The target is a thioredoxin domain-containing protein from Pseudomonadota.

Target sequence: MVKRLGLLVLLAAGLSACNADFGSVGGGGVFLEGKQAPSVKTKTLADVGGDMSKITSYRYPDPRMYQISFDDALKKHKPIVLEFATPGHCTQCDQQLQMLKAMMDKYPQVQFLHMDQYYNPEAYDAFQVRGEPWTFVIDATGVVKEVYPGRMLYQEIDPVLADVTSVKKSKPKAEPKQKQGSDGGVKQNG

Starting binder: MKKTYEDFIKQFKSFLKYFKKNYPEKNYEKFHIESRDILNEYEDSPDFPKIYKKLKEYIKAYAQ

Here is the predicted structure of the unmutated complex.
């Protein structure tokens, strides 16, 4: 991949020009919002012979988050939640992973992938992740819909996942919107 | 006592002044993190959807 710098050099040759300005302003992975997600190969359970300890330091990993490489996940044309979290160095990472694990059952058509900095540093580089936890929501076309650097609330990501999984006649069914405090004053009008 | 959208706007404008003073060079990652820490104070607000939408607008404006 990086050995294909020849191709990147062609893109870099465009860099001397007044090219489209995506990426012309630094600022890390937060600028990926609205853009195509970078395609990067990531480790899977198969790559490590089924040994979870060779793919994450998390004590309670869900194997479903390590079944497919990110570049292959993009080719499935299904939404992706890509989570960068290394429990042990990051107090909020465990809480974030627990929340995402619970959401996997609600969104079975979403591909939840977990990246640990010790086992997938190339993904951290490709997404320019410089802190944890960081969460990216990528839609079925490969576009980054949201970037969440730092702690993410269920109220932040749940509507986005409902939107990216709602293929057409998409009225937010607000299925169980009971998540809105019993009394918050019907604040749920779009 | 529940915080409102108006409370958020007032608090966030103060945050913007503080952030520009303490981070004169752009620091998008820190801005994202600290601005969303403010959002956490409004988790129980009846105006949360409106507050969150406005926060995303502030983040996008800062990134430009």
């Amino acid at each position: 991949m990086v050995k294909r710098l020849g191709l990147l050099v062609l893109l870099a040759a465009g860099l001397s020009a007044c090219n489209a300005d995506f990426g012309s302003v630094g600022g890390g992975g937060v600028f990926l919002e609205g853009k195509q997600a970078p395609s990067v190969k990531t480790k899977t359970l198969a790559d490590v012979g089924g040994d979870m300890s060779k793919i994450t330091s998390y004590r309670y990993p869900d194997p479903r988050m390590y079944q497919i490489s990110f570049d292959d996940a993009l080719k499935k044309h299904k939404p992706i939640v890509l989570e960068f979290a290394t429990p042990g160095h990051c107090t909020q990472c465990d809480q974030q992973l627990q929340m995402l694990k619970a959401m996997m059952d609600k969104y079975p058509q979403v591909q939840f992938l977990h990246m640990d900095q010790y086992y997938n540093p190339e993904a951290y580089d490709a997404f320019q992740v410089r802190g944890e936890p960081w969460t990216f929501v990528i839609d079925a076309t490969g576009v980054v819909k949201e970037v969440y650097p730092g702690r993410m609330l269920y109220q932040e990501i749940d509507p986005v996942l409902a939107d990216v999984t709602s293929v057409k006649k998409s009225k937010p069914k607000a299925e169980p919107k009971q998540k809105q405090g019993s009394d918050g004053g019907v604040k749920q009008n779009g | 006592m529940k915080k409102t959208y108006e409370d958020f706007i007032k608090q966030f404008k103060s945050f913007l002044k503080y952030f520009k003073k303490n981070y004169p060079e752009k620091n998008y990652e820190k801005f994202h993190i600290e601005s969303r820490d403010i959002l956490n104070e409004y988790e129980d607000s009846p105006d949360f959807p409106k507050i969150y939408k406005k926060l995303k607008e502030y983040i996008k404006a800062y990134a430009q």

Every structure and outcome here comes from computer prediction, with no affinity measured.

Our first mutant carries P46H and A63F, and the modelled interface deteriorates relative to the starting binder, our reference. Neither P46, in a binder loop, nor A63, in helix 3, has a steady contact with the target. The mutant cannot be placed on the target with confidence, so the contacts leave this loss unexplained.

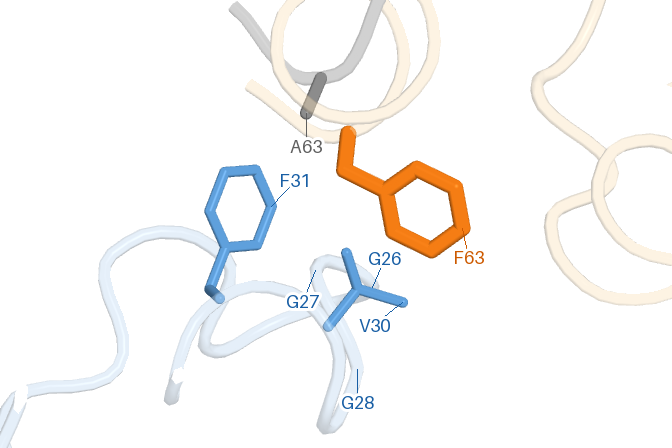
A63F, with the old side chain in gray, the new one in orange, and target residues, including V30 and F31, in blue. Throughout, dashed lines are the polar contacts of just the one model drawn; a bond that most other predictions lack is treated as absent in the text.

We return to the reference and make E29Q with P46D. Predicted affinity decreases. E29, in binder helix 2, lies against the target's W134, and glutamine keeps its shape while removing its charge. Aspartate adds a charge to the loop and gives up proline's rigidity. No reliable binding mode emerges, and either mutation could be responsible.

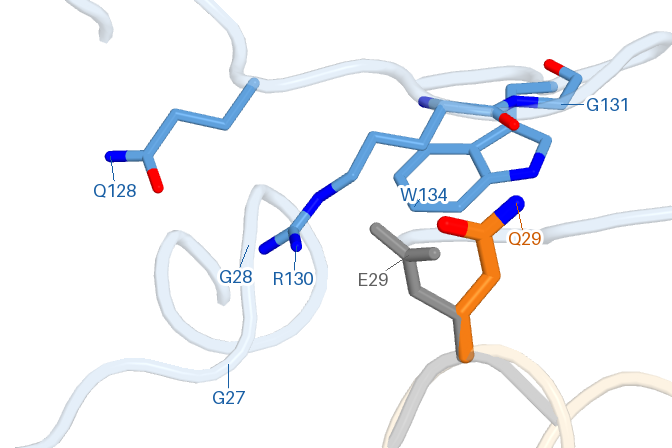
E29Q, overlaid on the reference pose, near target R130 and W134.

With E43D and P49A, the modelled interface deteriorates. The binder's loop residue E43 rests against target Q155 and shares a backbone hydrogen bond with it, while P49, in helix 3, has no regular partner. Aspartate's shorter reach might matter, as might losing the proline, but the mutant's placement is too uncertain to tell.

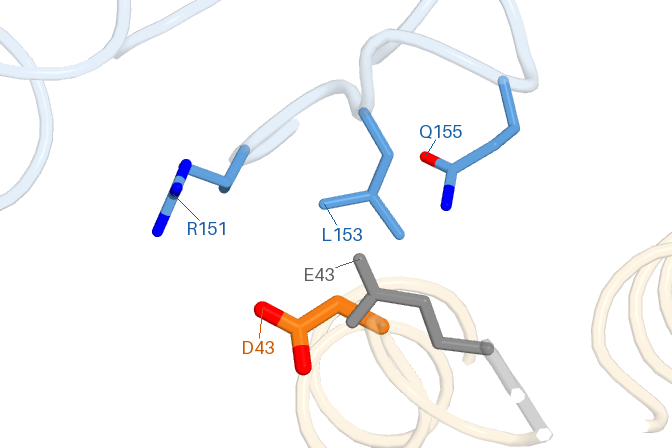
E43D beside target R151, L153 and Q155.

Now take F48S and K60Y, both in helix 3. Predicted affinity decreases. In the reference, the ring of F48 leans on target Q155, whereas K60 makes no lasting contact. Serine is too small to cover the same surface, which is a plausible cause, although we have no dependable model of this complex.

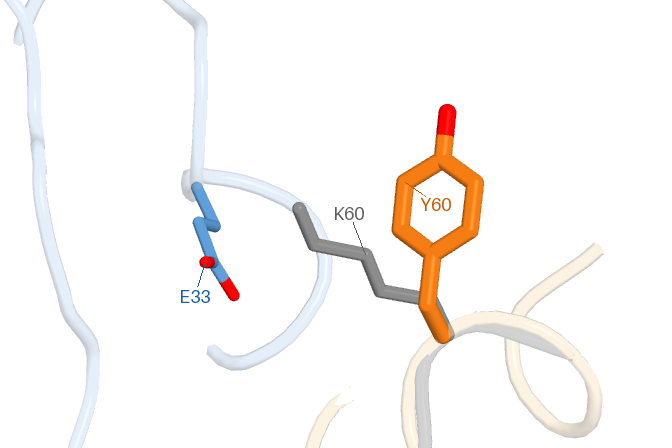
K60Y, superimposed on the reference pose, with target E33.

When R36N is paired with F48E, the modelled interface deteriorates. Look at what R36 does from helix 2: it lies against target Y148, forms a salt bridge with E156, and hydrogen bonds to the target backbone at P149 and R151. Asparagine has neither that length nor that charge, and glutamate at binder position 48 would put an acid near target E156. Both could hurt, and the mutant finds no convincing pose.

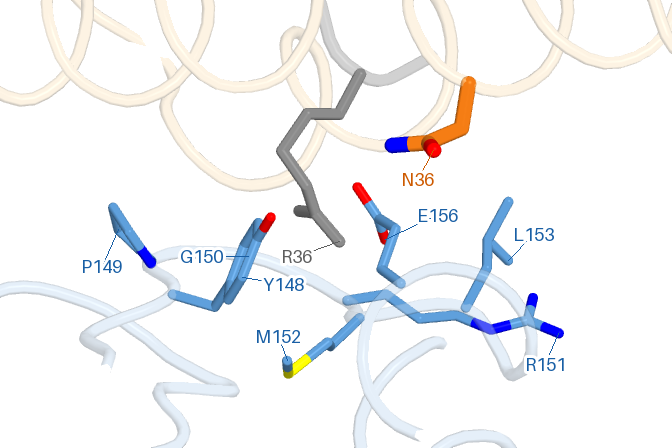
R36N among target Y148, P149, R151 and E156.

Next come Y52V and A63K in helix 3, and predicted affinity increases greatly. Binder Y52 rests on target E156, which the smaller valine only grazes. K63 reaches target F31, where alanine had no steady contact; lysine's long hydrocarbon stem is well suited to lying along an aromatic ring. The binder also shifts, so that its E29 meets target V30, and its E43 gains contact with target L153 and a salt bridge to R151. We cannot divide the credit between the mutations, and both go into the new reference.

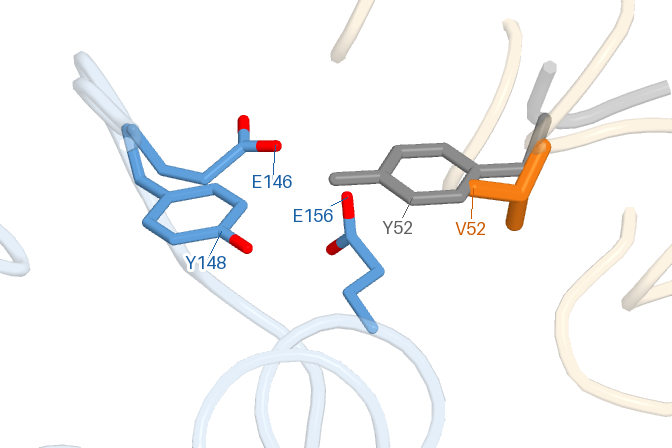
Y52V near target E146, Y148 and E156.

On that background we try H32Y and F48Y. The modelled interface deteriorates. In helix 2, Y32 keeps histidine's contact with target P149 and adds a hydrogen bond to the backbone of V147. Y48 touches target L153, Q155 and E156, just as phenylalanine does. Elsewhere, though, binder E29, E43 and K63 lose their packing against target W134, L153 and F31, respectively. Those losses may outweigh the new bond, so it pays to inspect the whole interface.

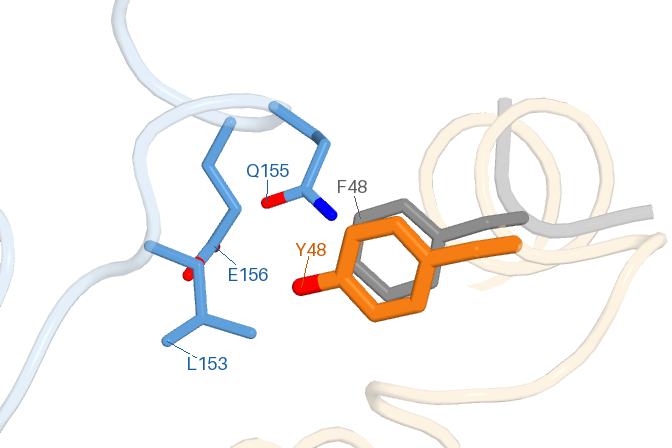
F48Y against target L153, Q155 and E156.

E29W together with V52N decreases predicted affinity sharply. In the reference, E29 touches target V30 and W134 and pairs with the positive charge of R130. Tryptophan gives up that salt bridge and settles against target G131, W134 and P149, while N52 only brushes the target. The binder moves, gaining a salt bridge from K63 to target E33, but Y28 loses target V30 and R36 no longer packs against target P149. A bulky ring may be a poor trade for the acid, though V52N could contribute.

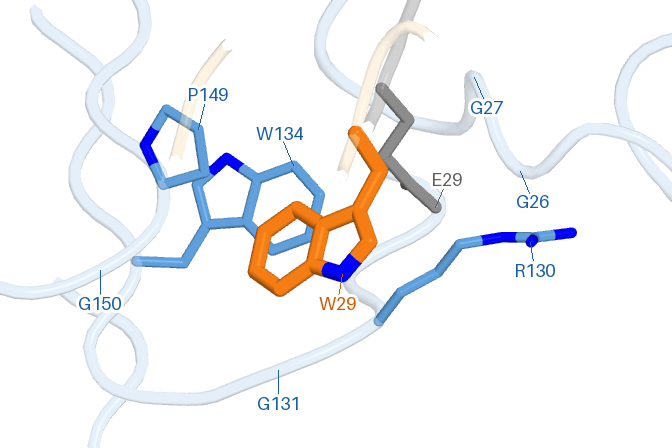
E29W with target R130, G131, W134 and P149.

Combine E43Q with F48Y, and the modelled interface deteriorates badly. Neutral glutamine cannot keep the salt bridge from binder E43 to target R151, and tyrosine adds a hydroxyl to the ring facing target L153, Q155 and E156. This mutant has no trustworthy pose. The earlier one containing F48Y does have one, which casts suspicion on E43Q without isolating it.

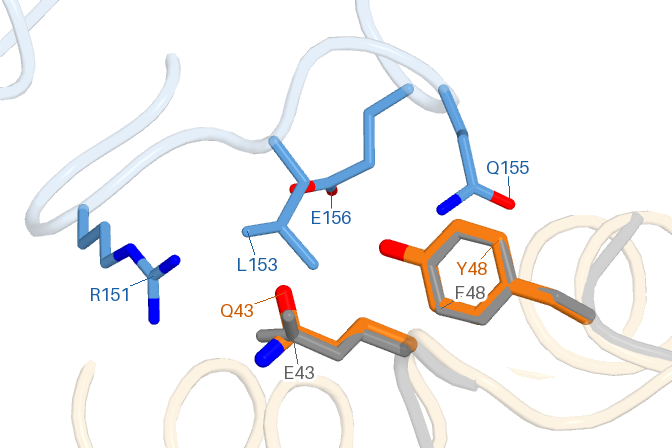
F48Y and E43Q, laid over the reference pose, with target R151, L153, Q155 and E156.

For E29L with K56N, we see a large decrease in predicted affinity. Each mutation removes a salt bridge: binder E29 pairs with target R130, and binder K56, in helix 3, with target E146. Leucine could still offer a greasy surface to target V30 and W134, yet no clear binding mode appears. That suggests at least one of the charge pairs matters.

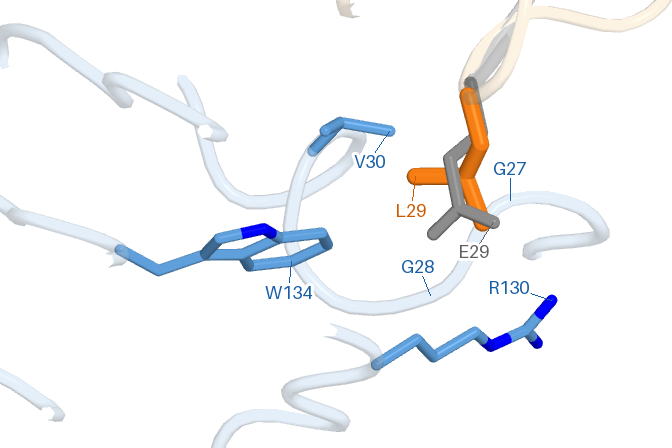
E29L, overlaid on the reference pose, near target V30, R130 and W134.

Y28L and E29F change neighbors in helix 2, and the modelled interface deteriorates severely. Y28 lies across the hydrophobic target residues V30 and F31, and leucine lacks its broad, flat ring. The new contacts cannot be read reliably. Notice, however, that glutamine, tryptophan, leucine and phenylalanine at binder position 29 all remove the acid and all appear in losing mutants, although always with a second mutation.

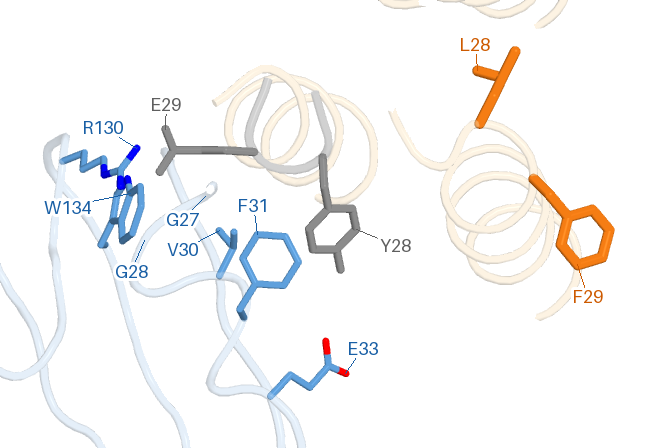
E29F and Y28L, placed on the reference pose, with target V30, F31, R130 and W134.

We turn to F12Y in helix 1 and N40F in helix 2. Predicted affinity increases. N40 hardly reaches the target, but phenylalanine sits against target R151 and L153, where an arginine's stem and a leucine offer nonpolar surface. Binder position 12 has no steady contact either way, so F40 is the likelier contributor. The pose shifts, costing E43 its salt bridge to target R151, R36 its packing against target P149, and F48 its contact with target E156. Those contacts seem dispensable here, and both mutations join the reference.

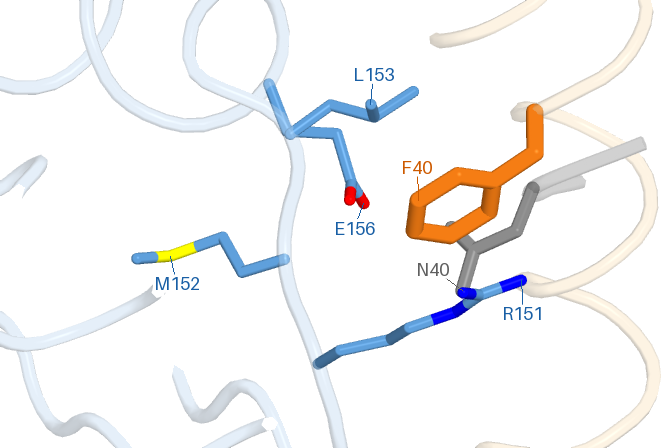
N40F beside target R151, M152, L153 and E156.

With H32W and R36E, the modelled interface deteriorates markedly. Reversing the charge of binder R36 would set an acid opposite target E156 and remove the hydrogen bond donors serving the backbone of P149 and R151. Tryptophan also needs more room than binder H32 occupies against target P149. Both explanations are inferences, since the mutant cannot be positioned with confidence.

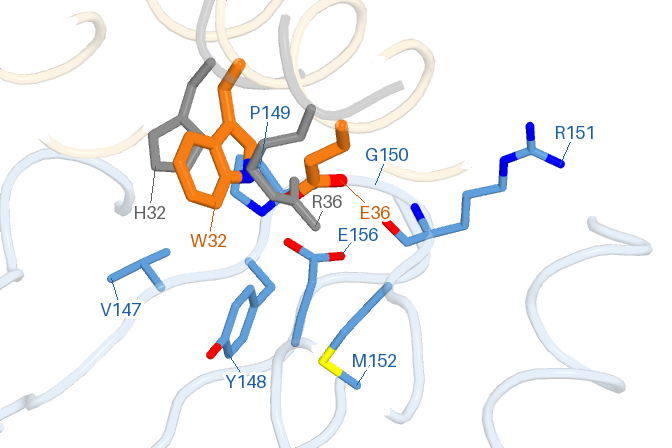
R36E and H32W, superimposed on the reference pose, with target Y148, P149, R151 and E156.

The next mutant carries K30D and F40N, and predicted affinity decreases steeply. Binder position 30, in helix 2, has no consistent contact with either side chain. Back at asparagine, position 40 only skims target R151 and L153. The binder shifts, its H32 reaches target V30, and its E43 and F48 recover their links to target R151 and E156, without making up the loss. This supports the value of F40, though K30D may have its own cost.

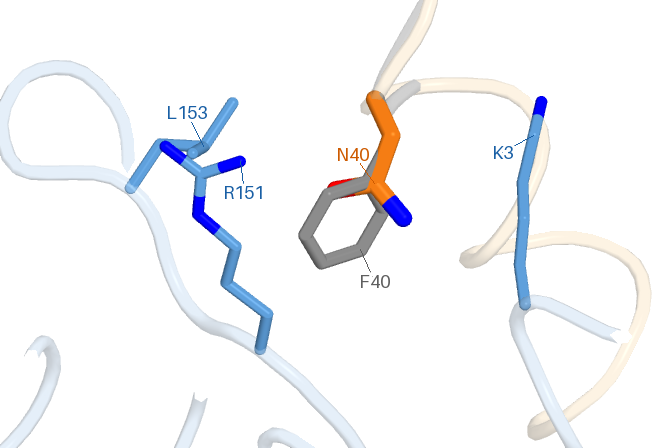
F40N, with the reference binder laid onto the new pose, near target K3, R151 and L153.

Pair F40N with H32K instead, and the modelled interface deteriorates greatly. The binder gives up the ring against target R151 and L153, and swaps the ring against target P149 for a flexible, charged chain. No credible pose results. Losing F40 is common to this mutant and the previous one, so we cannot say how much the lysine itself costs.

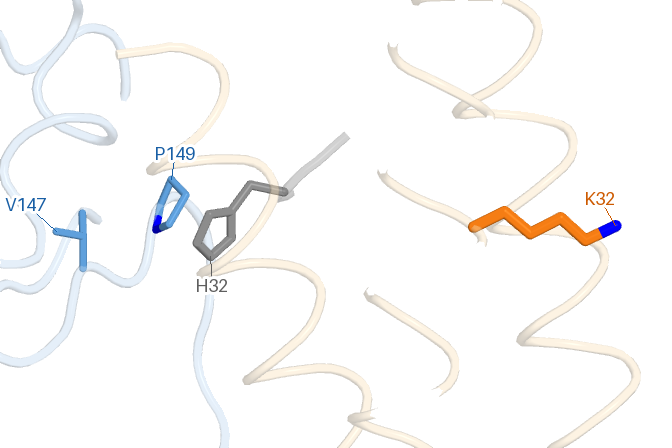
H32K, overlaid on the reference pose, with target V147 and P149.

L39V and E43K bring a large decrease in predicted affinity. L39, in binder helix 2, touches target E156, and E43 touches target L153. Valine is shorter and less comfortable in a helix, while lysine would bring a positive charge near target R151. Either could unsettle the binder, whose position is now uncertain.

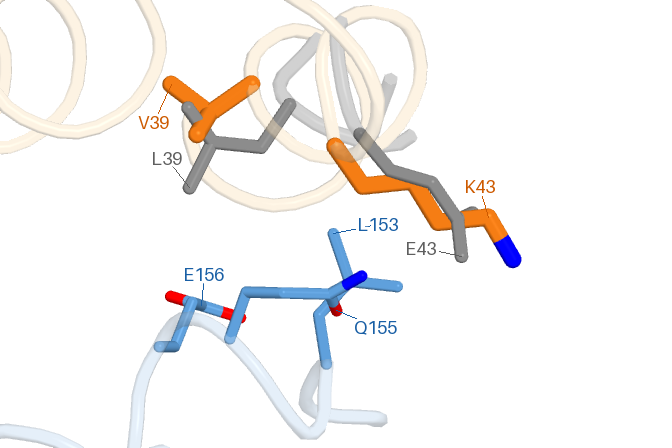
E43K and L39V, placed on the reference pose, with target L153, Q155 and E156.

Now consider Y18W with V52Y. The modelled interface improves. Binder position 18, in helix 1, has no steady contact before or after, and V52 has none in this reference. The restored tyrosine rests on target E156 and hydrogen bonds to its backbone and to target Y148, as the pose shifts. Recall that Y52 was removed in an earlier winning mutant. It lacks these hydrogen bonds in the starting binder, so its value may depend on the pose, and that earlier gain may owe more to A63K. We keep both Y18W and V52Y.

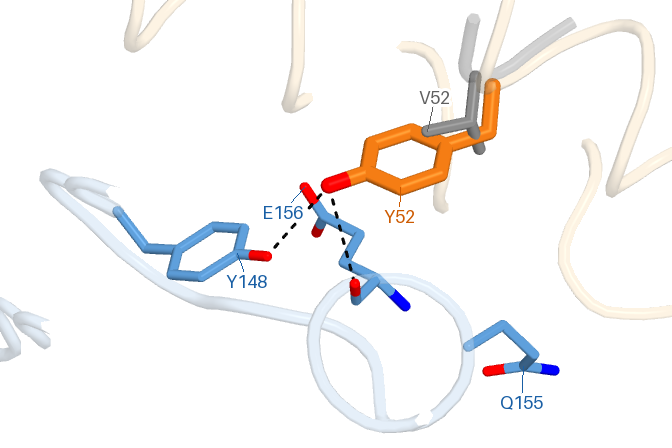
V52Y with target Y148, Q155 and E156.

That mutant is the best design overall, with predicted affinity far above the start and a confidently modelled interface. Its net mutations are F12Y, Y18W, N40F and A63K.

Final binder: MKKTYEDFIKQYKSFLKWFKKNYPEKNYEKFHIESRDILFEYEDSPDFPKIYKKLKEYIKAYKQ

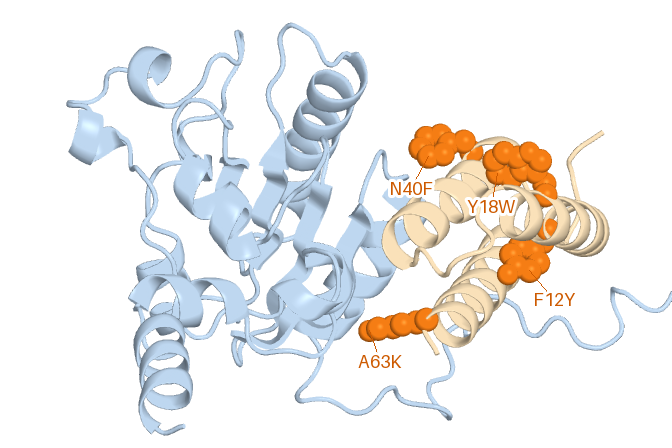
The whole final complex, with the target in pale blue, the binder in pale orange, and side chains that differ from the start as orange spheres.

So what does this target want? The predictions favor an interface carried by binder helices 2 and 3 and the loop between them. They favor matched charges: binder R36 facing target E156 while bonding to the target backbone, E29 facing target R130, and K56 facing target E146. In the final model, binder D37 also pairs with target R151.

Around these, the predictions favor side chains that reach and cover the surface. These are phenylalanine at binder position 40 on target R151, M152 and L153, the ring of Y28 and the long chain of K63 on target F31, and H32 and I33 on target P149. Binder L39, E43 and F48 cover the target stretch from L153 to E156, and tyrosine suits position 52 when the pose lets it hydrogen bond.

The predictions disfavor removing or reversing the binder's paired charges, replacing E43, shrinking F40 or F48, and enlarging H32. Because the mutations come in pairs, each of these preferences remains an inference.